Reading mutations in a nanobody against a Microbacterium DUF559 protein

The target, a DUF559 domain-containing protein from Microbacterium: MPKRRACPCPELDLEVLDGQGRRLGISEFVYREYRVVVEVEGDHHRTERTQWNRDIEKYHAYAEAGIEVVRLTSKHIRGRHPTAVEIVRAALHRHGWNG

The starting nanobody: EVQLVESGGGLVQPGGSLRLSCAASGFTSGGFIAAWFRQAPGKEREGVSGIIEFLGFQYYADSVKGRFTISSDNAKNTVYLQMNSLRPEDTAVYYCARRDIYSSATISVSGWDYWGKGTLVTVSS

This is the structural model for those sequences.
Amino acid sequence: MPKRRACPCPELDLEVLDGQGRRLGISEFVYREYRVVVEVEGDHHRTERTQWNRDIEKYHAYAEAGIEVVRLTSKHIRGRHPTAVEIVRAALHRHGWNG
Amino acid sequence: EVQLVESGGGLVQPGGSLRLSCAASGFTSGGFIAAWFRQAPGKEREGVSGIIEFLGFQYYADSVKGRFTISSDNAKNTVYLQMNSLRPEDTAVYYCARRDIYSSATISVSGWDYWGKGTLVTVSS
Repeated sequence: MPKRRACPCPELDLEVLDGQGRRLGISEFVYREYRVVVEVEGDHHRTERTQWNRDIEKYHAYAEAGIEVVRLTSKHIRGRHPTAVEIVRAALHRHGWNG
Repeated sequence: EVQLVESGGGLVQPGGSLRLSCAASGFTSGGFIAAWFRQAPGKEREGVSGIIEFLGFQYYADSVKGRFTISSDNAKNTVYLQMNSLRPEDTAVYYCARRDIYSSATISVSGWDYWGKGTLVTVSS
């Protein structure tokens, strides 16, 4: 069988900056060179509402800085046919990654 | 209760091979970040190899690249480190670690949440 395709190494738990060095937020999986961030969504209902609002504001700031946020859920990561690698690779290709 | 248990350490001659296992219990299968660390006497703990399973990414310290291979078996919830062409400088206690991919908000920047007790590897003629 052919080997599963892979993503390149992200930076972990990295402070995300705009083009002027201003702090926009912290994200768990950052492809700084390609201006792509990967966020994994949890299932916690109560903290989800507060965190969801903060996440929306963060993602708006990222978008204004030209940074694409790829949001993954458990189905993308652990489903019958996990698609996380394909989704992340597609985002990286949109941002100039050649792998 | 979550637990990581390493096994497979031992005494081996230079040039030999060992396979370490890290069996996880209490963790969801698949979708994990795991790594192997090692600590030789009198030295700081150092990263050896790691896997970001849901991205299909594996990394290796330069000192082990080409000799060690990290892999996983999700059905057994186990991560492996195949160590070939062992050298005396590989002598250390080897630890596996995992971190949670669902940590809300603030993952610590130091960031390994779960550790095994370690397994000793001795490479000596």

The site includes a target loop running from C7 to D13, hydrophobic strand and helix residues such as F29, V40, L72, I77 and V88, and the charged R78. All three binder CDRs reach it. Numbering is sequential along each chain and follows no antibody scheme. Every structure and outcome here is a computed prediction, and none comes from an experiment. Each variant is built on and compared with the current lead, initially the starting nanobody.

1. Q: What does F54→I/R99→V, in CDR2 and CDR3, do? A: It is expected to reduce affinity. In the lead, binder F54 rests against target F29, V40, L72 and I77, and binder R99 forms a salt bridge with target D13. The variant has no reliable modelled pose, so the loss cannot be traced to either mutation.

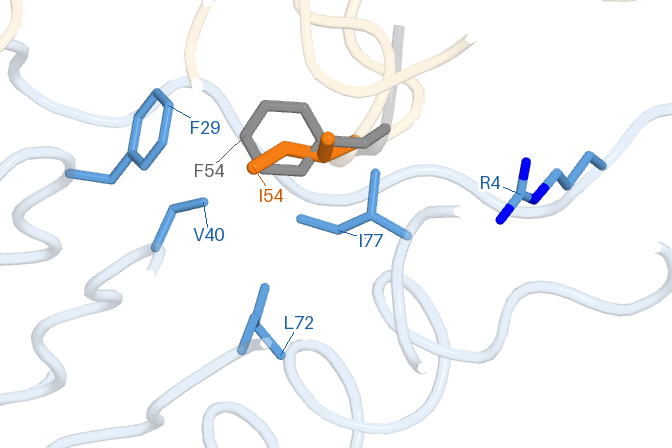
F54→I near target F29, V40, L72 and I77, with the old side chain gray, the new one orange and target residues blue. The close-ups each come from a single predicted structure, whose polar contacts are dashed; a bond that most other predictions lack is treated as absent in the text.

2. Q: How does the flexible methionine of L55→M fare in CDR2? A: It is predicted to be deleterious. Binder L55 makes a backbone-to-backbone hydrogen bond with target C7 and nestles against C7, P10 and V88. With methionine, the binder cannot be placed with confidence, which hints that hydrophobicity alone is not enough here.

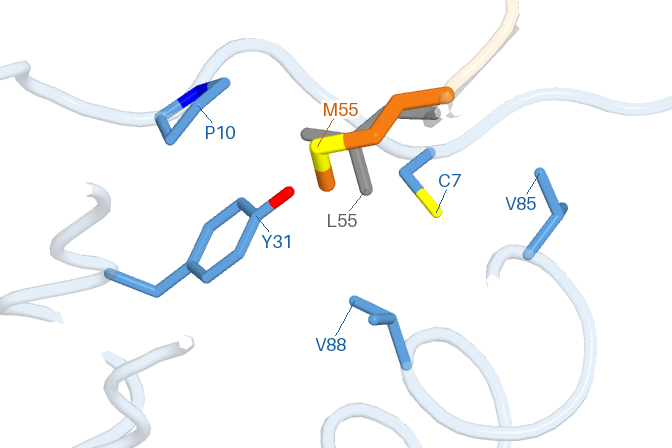
L55→M with target C7, P10 and V88.

3. Q: What about an aromatic ring, L55→F? A: This is computed to be unfavorable. No dependable pose emerges to show what replaces leucine's contacts. A rigid ring may fit poorly between target P10 and V88.

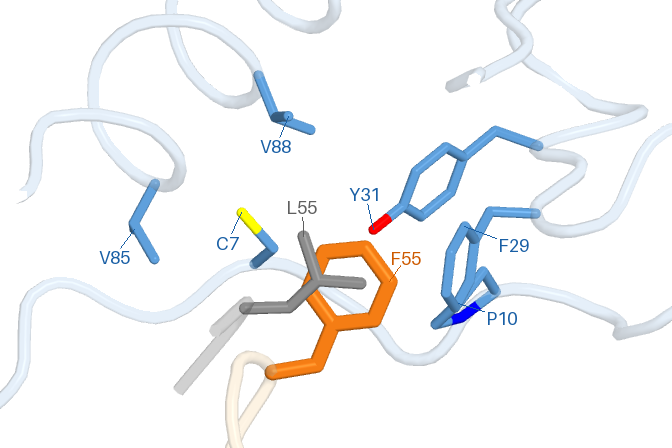
L55→F with target C7, P10, Y31 and V88.

4. Q: What follows from trimming a CDR2 ring with F57→A? A: Affinity is expected to rise greatly, and this becomes the current lead. Binder F57 lies against target P8 and C9, while alanine touches only C9. Binder I52 gains contact with target F29, and the salt bridge from binder E53 to target R4 disappears. Perhaps removing the ring lets CDR2 settle more comfortably.

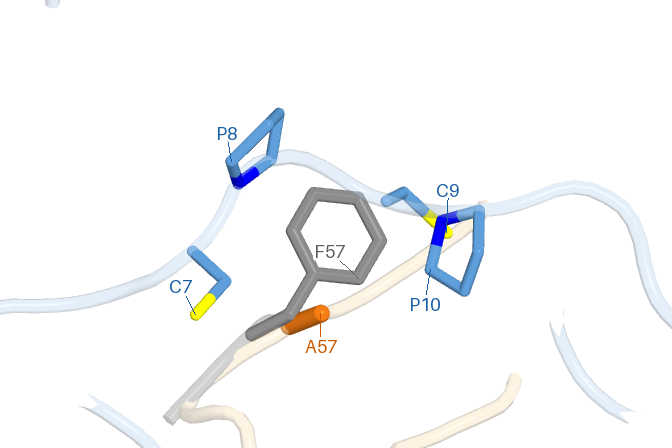
F57→A beside target C7, P8, C9 and P10.

5. Q: What does a negative charge in CDR3, I101→E, bring? A: It is predicted to be neutral, and the lead stays. Glutamate keeps isoleucine's contacts with target V40 and I77 and adds a salt bridge to R78, but binder G31 loses its backbone hydrogen bond to R78. That loss, or the cost of placing a charge against hydrophobic residues, may cancel the gain.

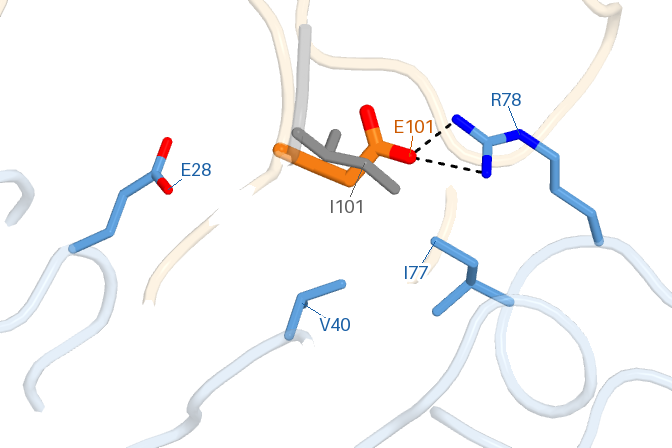
I101→E with target V40, I77 and R78.

6. Q: How does G30→E/R99→L, spanning CDR1 and CDR3, compare? A: It is predicted to destabilize the complex. Binder E30 leans on target R78 without glycine's backbone hydrogen bond, and L99 gives up the D13 salt bridge for no lasting contact. The pose shifts: binder G31 loses its bond to R78, and binder Y102 leaves target V40 and E41 to lie against R78. Either mutation could be responsible.

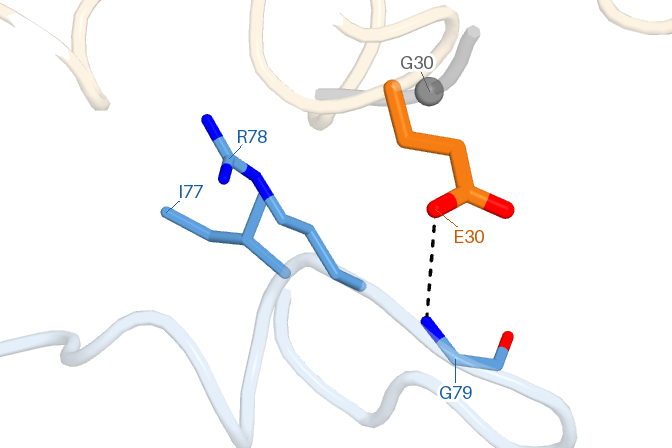
G30→E near target I77, R78 and G79.

7. Q: What happens with the shorter side chain of L55→V? A: A large drop in affinity is predicted, with no trustworthy pose. Valine branches next to the backbone and may be too short to reach target V88 as leucine does.

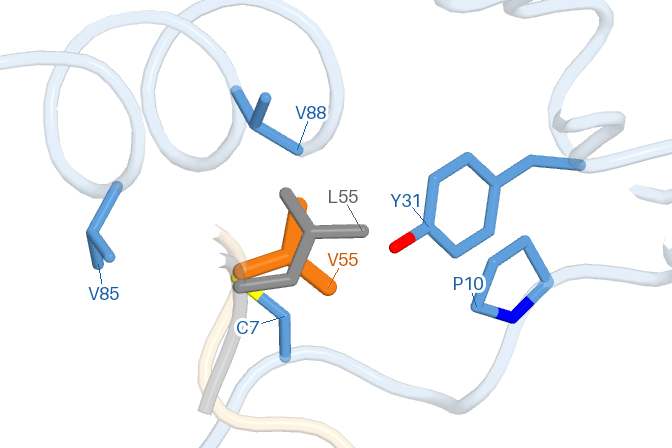
L55→V with target C7, P10 and V88.

8. Q: Does F54→M/T106→K, in CDR2 and CDR3, change anything? A: Predicted affinity stays about the same, so neither mutation is kept. Binder M54 meets target F29, V40, L72 and I77 just as phenylalanine does, suggesting that a long hydrophobic chain can stand in for the ring. K106 loses threonine's backbone hydrogen bond to target D13, G31 loses its bond to R78, and binder Y102 moves from target E41 and G42 toward S74 and R78.

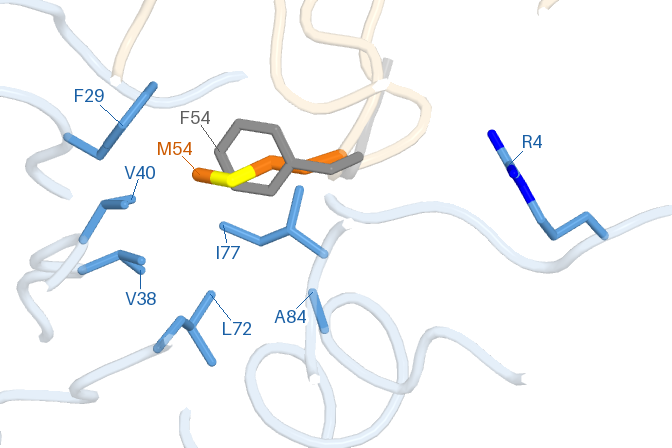
F54→M among target F29, V40, L72 and I77.

9. Q: What comes of Y102→I in CDR3? A: It is predicted to be beneficial and becomes the current lead. Tyrosine lies along target V40, E41 and G42 and hydrogen-bonds to R78. Isoleucine instead sits against S74, I77 and R78, while its backbone bonds to that of D43. Binder D100 gains a salt bridge to R78, though G31 loses its bond there. A compact aliphatic group seems to suit this helical surface.

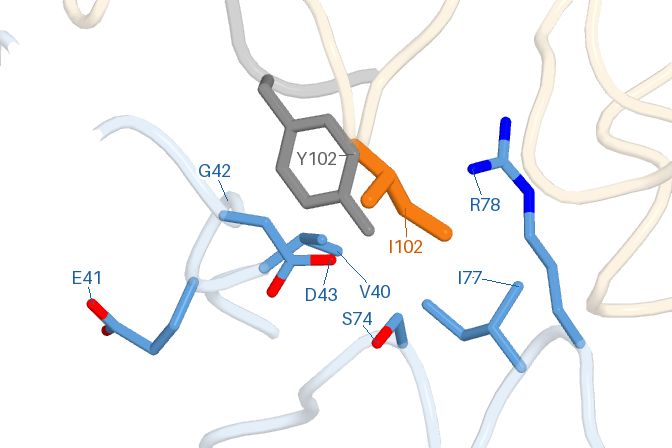
Y102→I with target V40, D43, S74, I77 and R78.

10. Q: Where does L55→I/I102→N leave the design? A: The pair is expected to reduce affinity. Binder I55 retains the interactions with target C7 and P10 but misses V88. The polar N102 only grazes V40, E41 and G42, giving up the D43 bond and the contacts with S74, I77 and R78. Binder T28, G30 and D100 also let go of R78. New contacts from binder I33 to L12 and R99 to E28 apparently do not compensate, and both mutations may contribute.

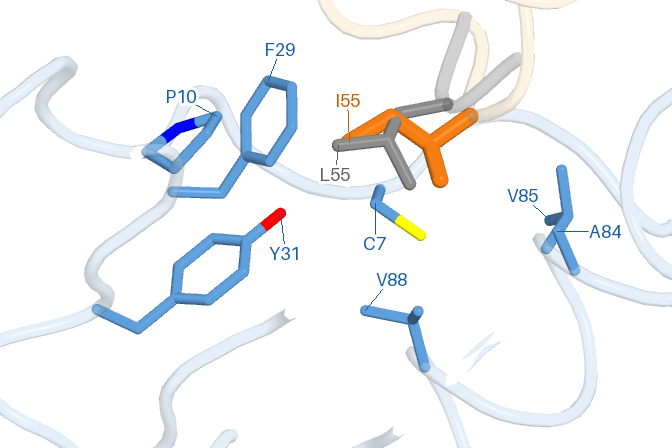
L55→I with target C7, P10, V85 and V88.

11. Q: What is the effect of R99→H/S104→Q, both in CDR3? A: It is computed to be neutral, and the lead is unchanged. Binder R99, now paired with target E28, gives way to a histidine with no stable partner. Q104 likewise loses serine's faint contact with target H44. The salt bridge therefore looks dispensable in this setting.

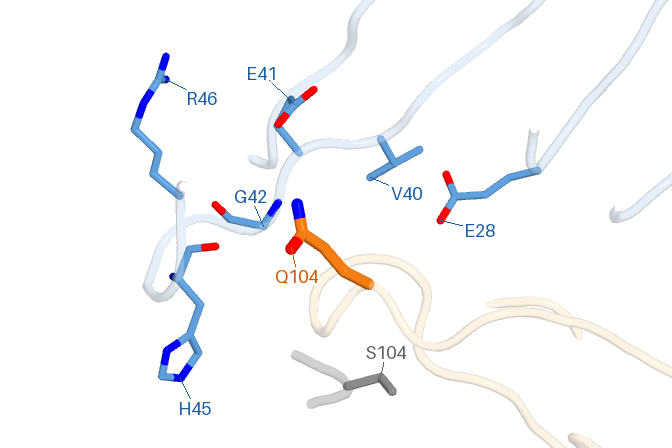
S104→Q near target E28, G42, H45 and R46, with the old binder laid onto the new pose.

12. Q: And I107→L/V109→R, further along CDR3? A: This is predicted to stabilize the complex, and both mutations enter the current lead. Binder L107 reaches target Q51, where isoleucine has no persistent contact. Position 109 stays peripheral, with valine skimming target D13 and E28 and arginine skimming D13 and I26. In CDR2, I52 and Y59 gain target L12, and F54 gains V38. The benefit may come from this broader packing, but neither mutation is tested alone.

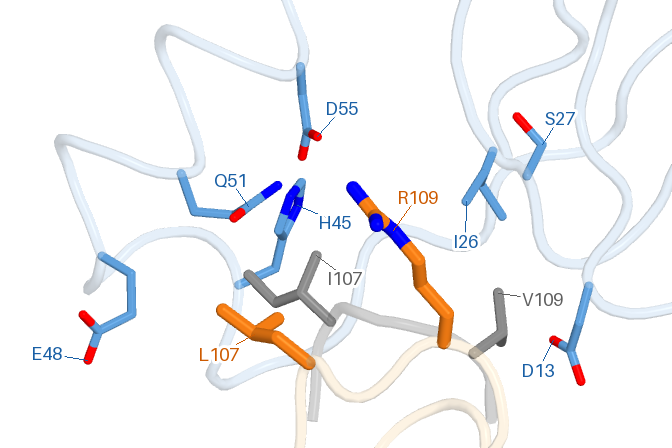
I107→L/V109→R with target D13, I26 and Q51.

13. Q: How does G30→D fare in CDR1? A: No real change in affinity is expected, and it is not adopted. Binder G30 by now only brushes target I77 and R78, whereas aspartate rests on R78 and hydrogen-bonds to the backbone of G79. Binder E53 regains target R4, while F54 loses V38. Extra polar contacts at the rim may be worth little when water can serve equally well.

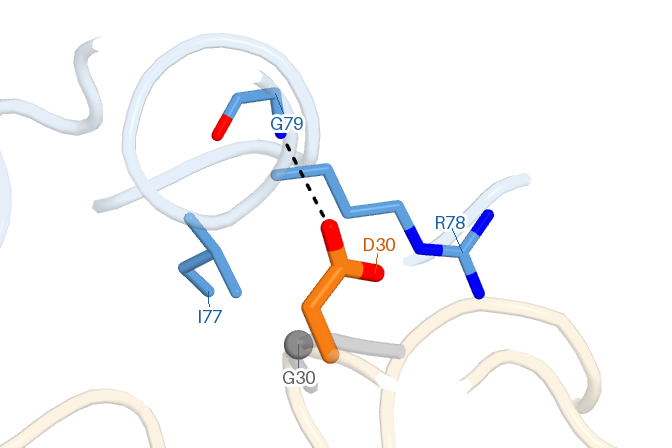
G30→D beside target I77, R78 and G79.

14. Q: What does F54→S/R99→K do to the complex? A: It is predicted to destabilize it severely. Binder S54 hardly reaches target I77, A84 and V85, abandoning the ring's hold on F29, V38, V40 and L72. K99 keeps the salt bridge to E28 but not D13, and binder I52 and Y59 lose L12. Since histidine at 99 is tolerated in variant 11, the emptied hydrophobic patch is the likelier cause.

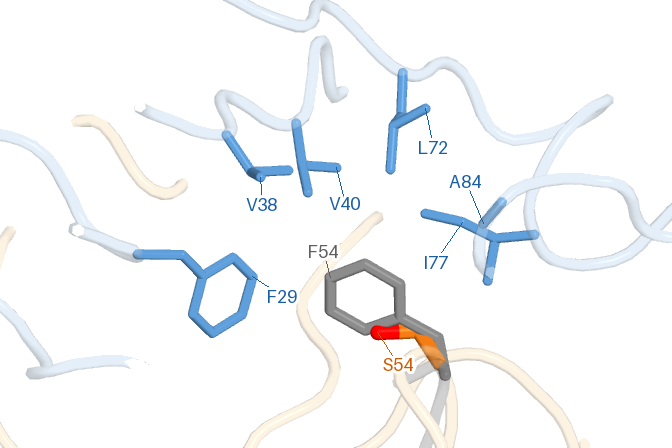
F54→S with target F29, V38, V40, L72 and I77.

15. Q: What results from enlarging a CDR3 residue with A105→I? A: The change is computed to be unfavorable. Alanine just grazes target H44, while isoleucine makes a backbone hydrogen bond to H45, and binder S29 gains one to R78. However, binder I52 and Y59 both lose target L12. The added bulk may tilt the binder, trading away packing that matters more than the new bonds.

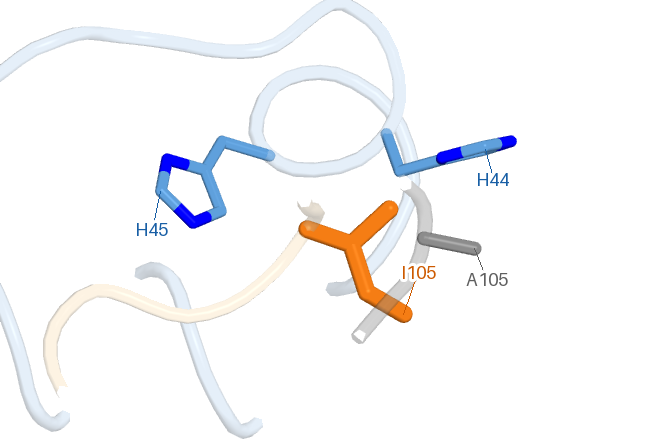
A105→I beside target H44 and H45.

16. Q: How does the isomer swap I102→L compare? A: It is predicted to be neutral, so isoleucine stays. Leucine keeps target S74, I77 and R78 and adds V40, but lacks the backbone bond to D43. This suggests that aliphatic packing matters more here than that particular bond.

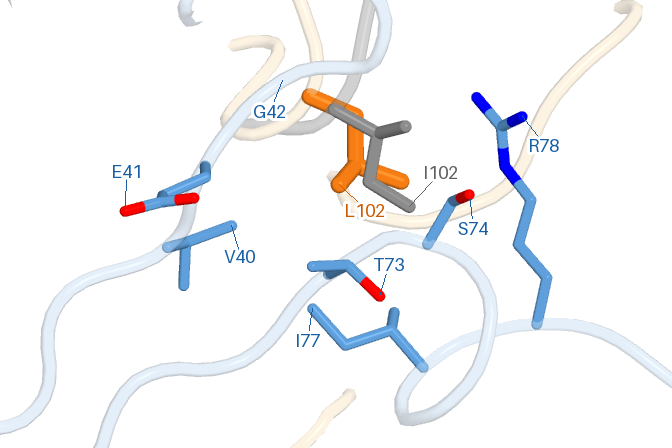
I102→L with target V40, S74, I77 and R78.

17. Q: What does R109→Y do in CDR3? A: It is expected to leave affinity about level, and arginine is retained. Both side chains only skim target D13 and I26. A positive charge thus seems unnecessary here, which points toward L107 as the source of the gain in variant 12, without proving it.

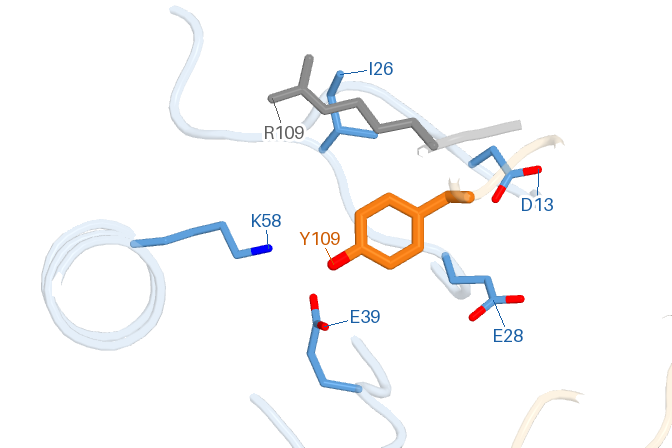
R109→Y near target D13, I26 and E28.

The best design overall is variant 12, carrying F57→A/Y102→I/I107→L/V109→R. Its modelled interface is confident, and it is predicted to bind far better than the starting nanobody.

Its sequence: EVQLVESGGGLVQPGGSLRLSCAASGFTSGGFIAAWFRQAPGKEREGVSGIIEFLGAQYYADSVKGRFTISSDNAKNTVYLQMNSLRPEDTAVYYCARRDIISSATLSRSGWDYWGKGTLVTVSS

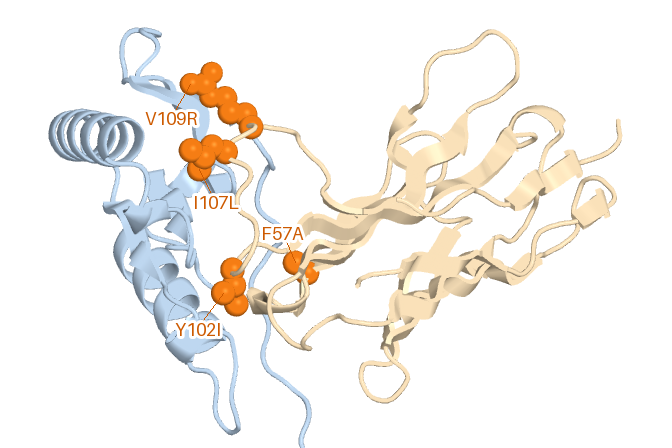
The final complex, with the target pale blue, the binder pale orange and side chains that differ from the start as orange spheres.

The predictions favor a binder built around well-fitted hydrophobic contacts. Binder position 54 wants a large nonpolar side chain, phenylalanine or possibly methionine, against target F29, V40, L72 and I77. Position 55 wants leucine, touching P10 and V88 with its backbone bonded to C7. Position 57 does much better with alanine than phenylalanine beside C9. In CDR3, the predictions favor isoleucine or leucine at 102 against target S74, I77 and R78, and probably leucine at 107 against Q51. Contact from binder I52 and Y59 to target L12 appears worth preserving.

The predictions argue against replacing L55 or enlarging A105 to isoleucine, and, from paired mutations only, against small polar residues at 54 or 102. Acidic residues added near target R78 bring no computed gain, and positions 99 and 109 seem to allow some freedom.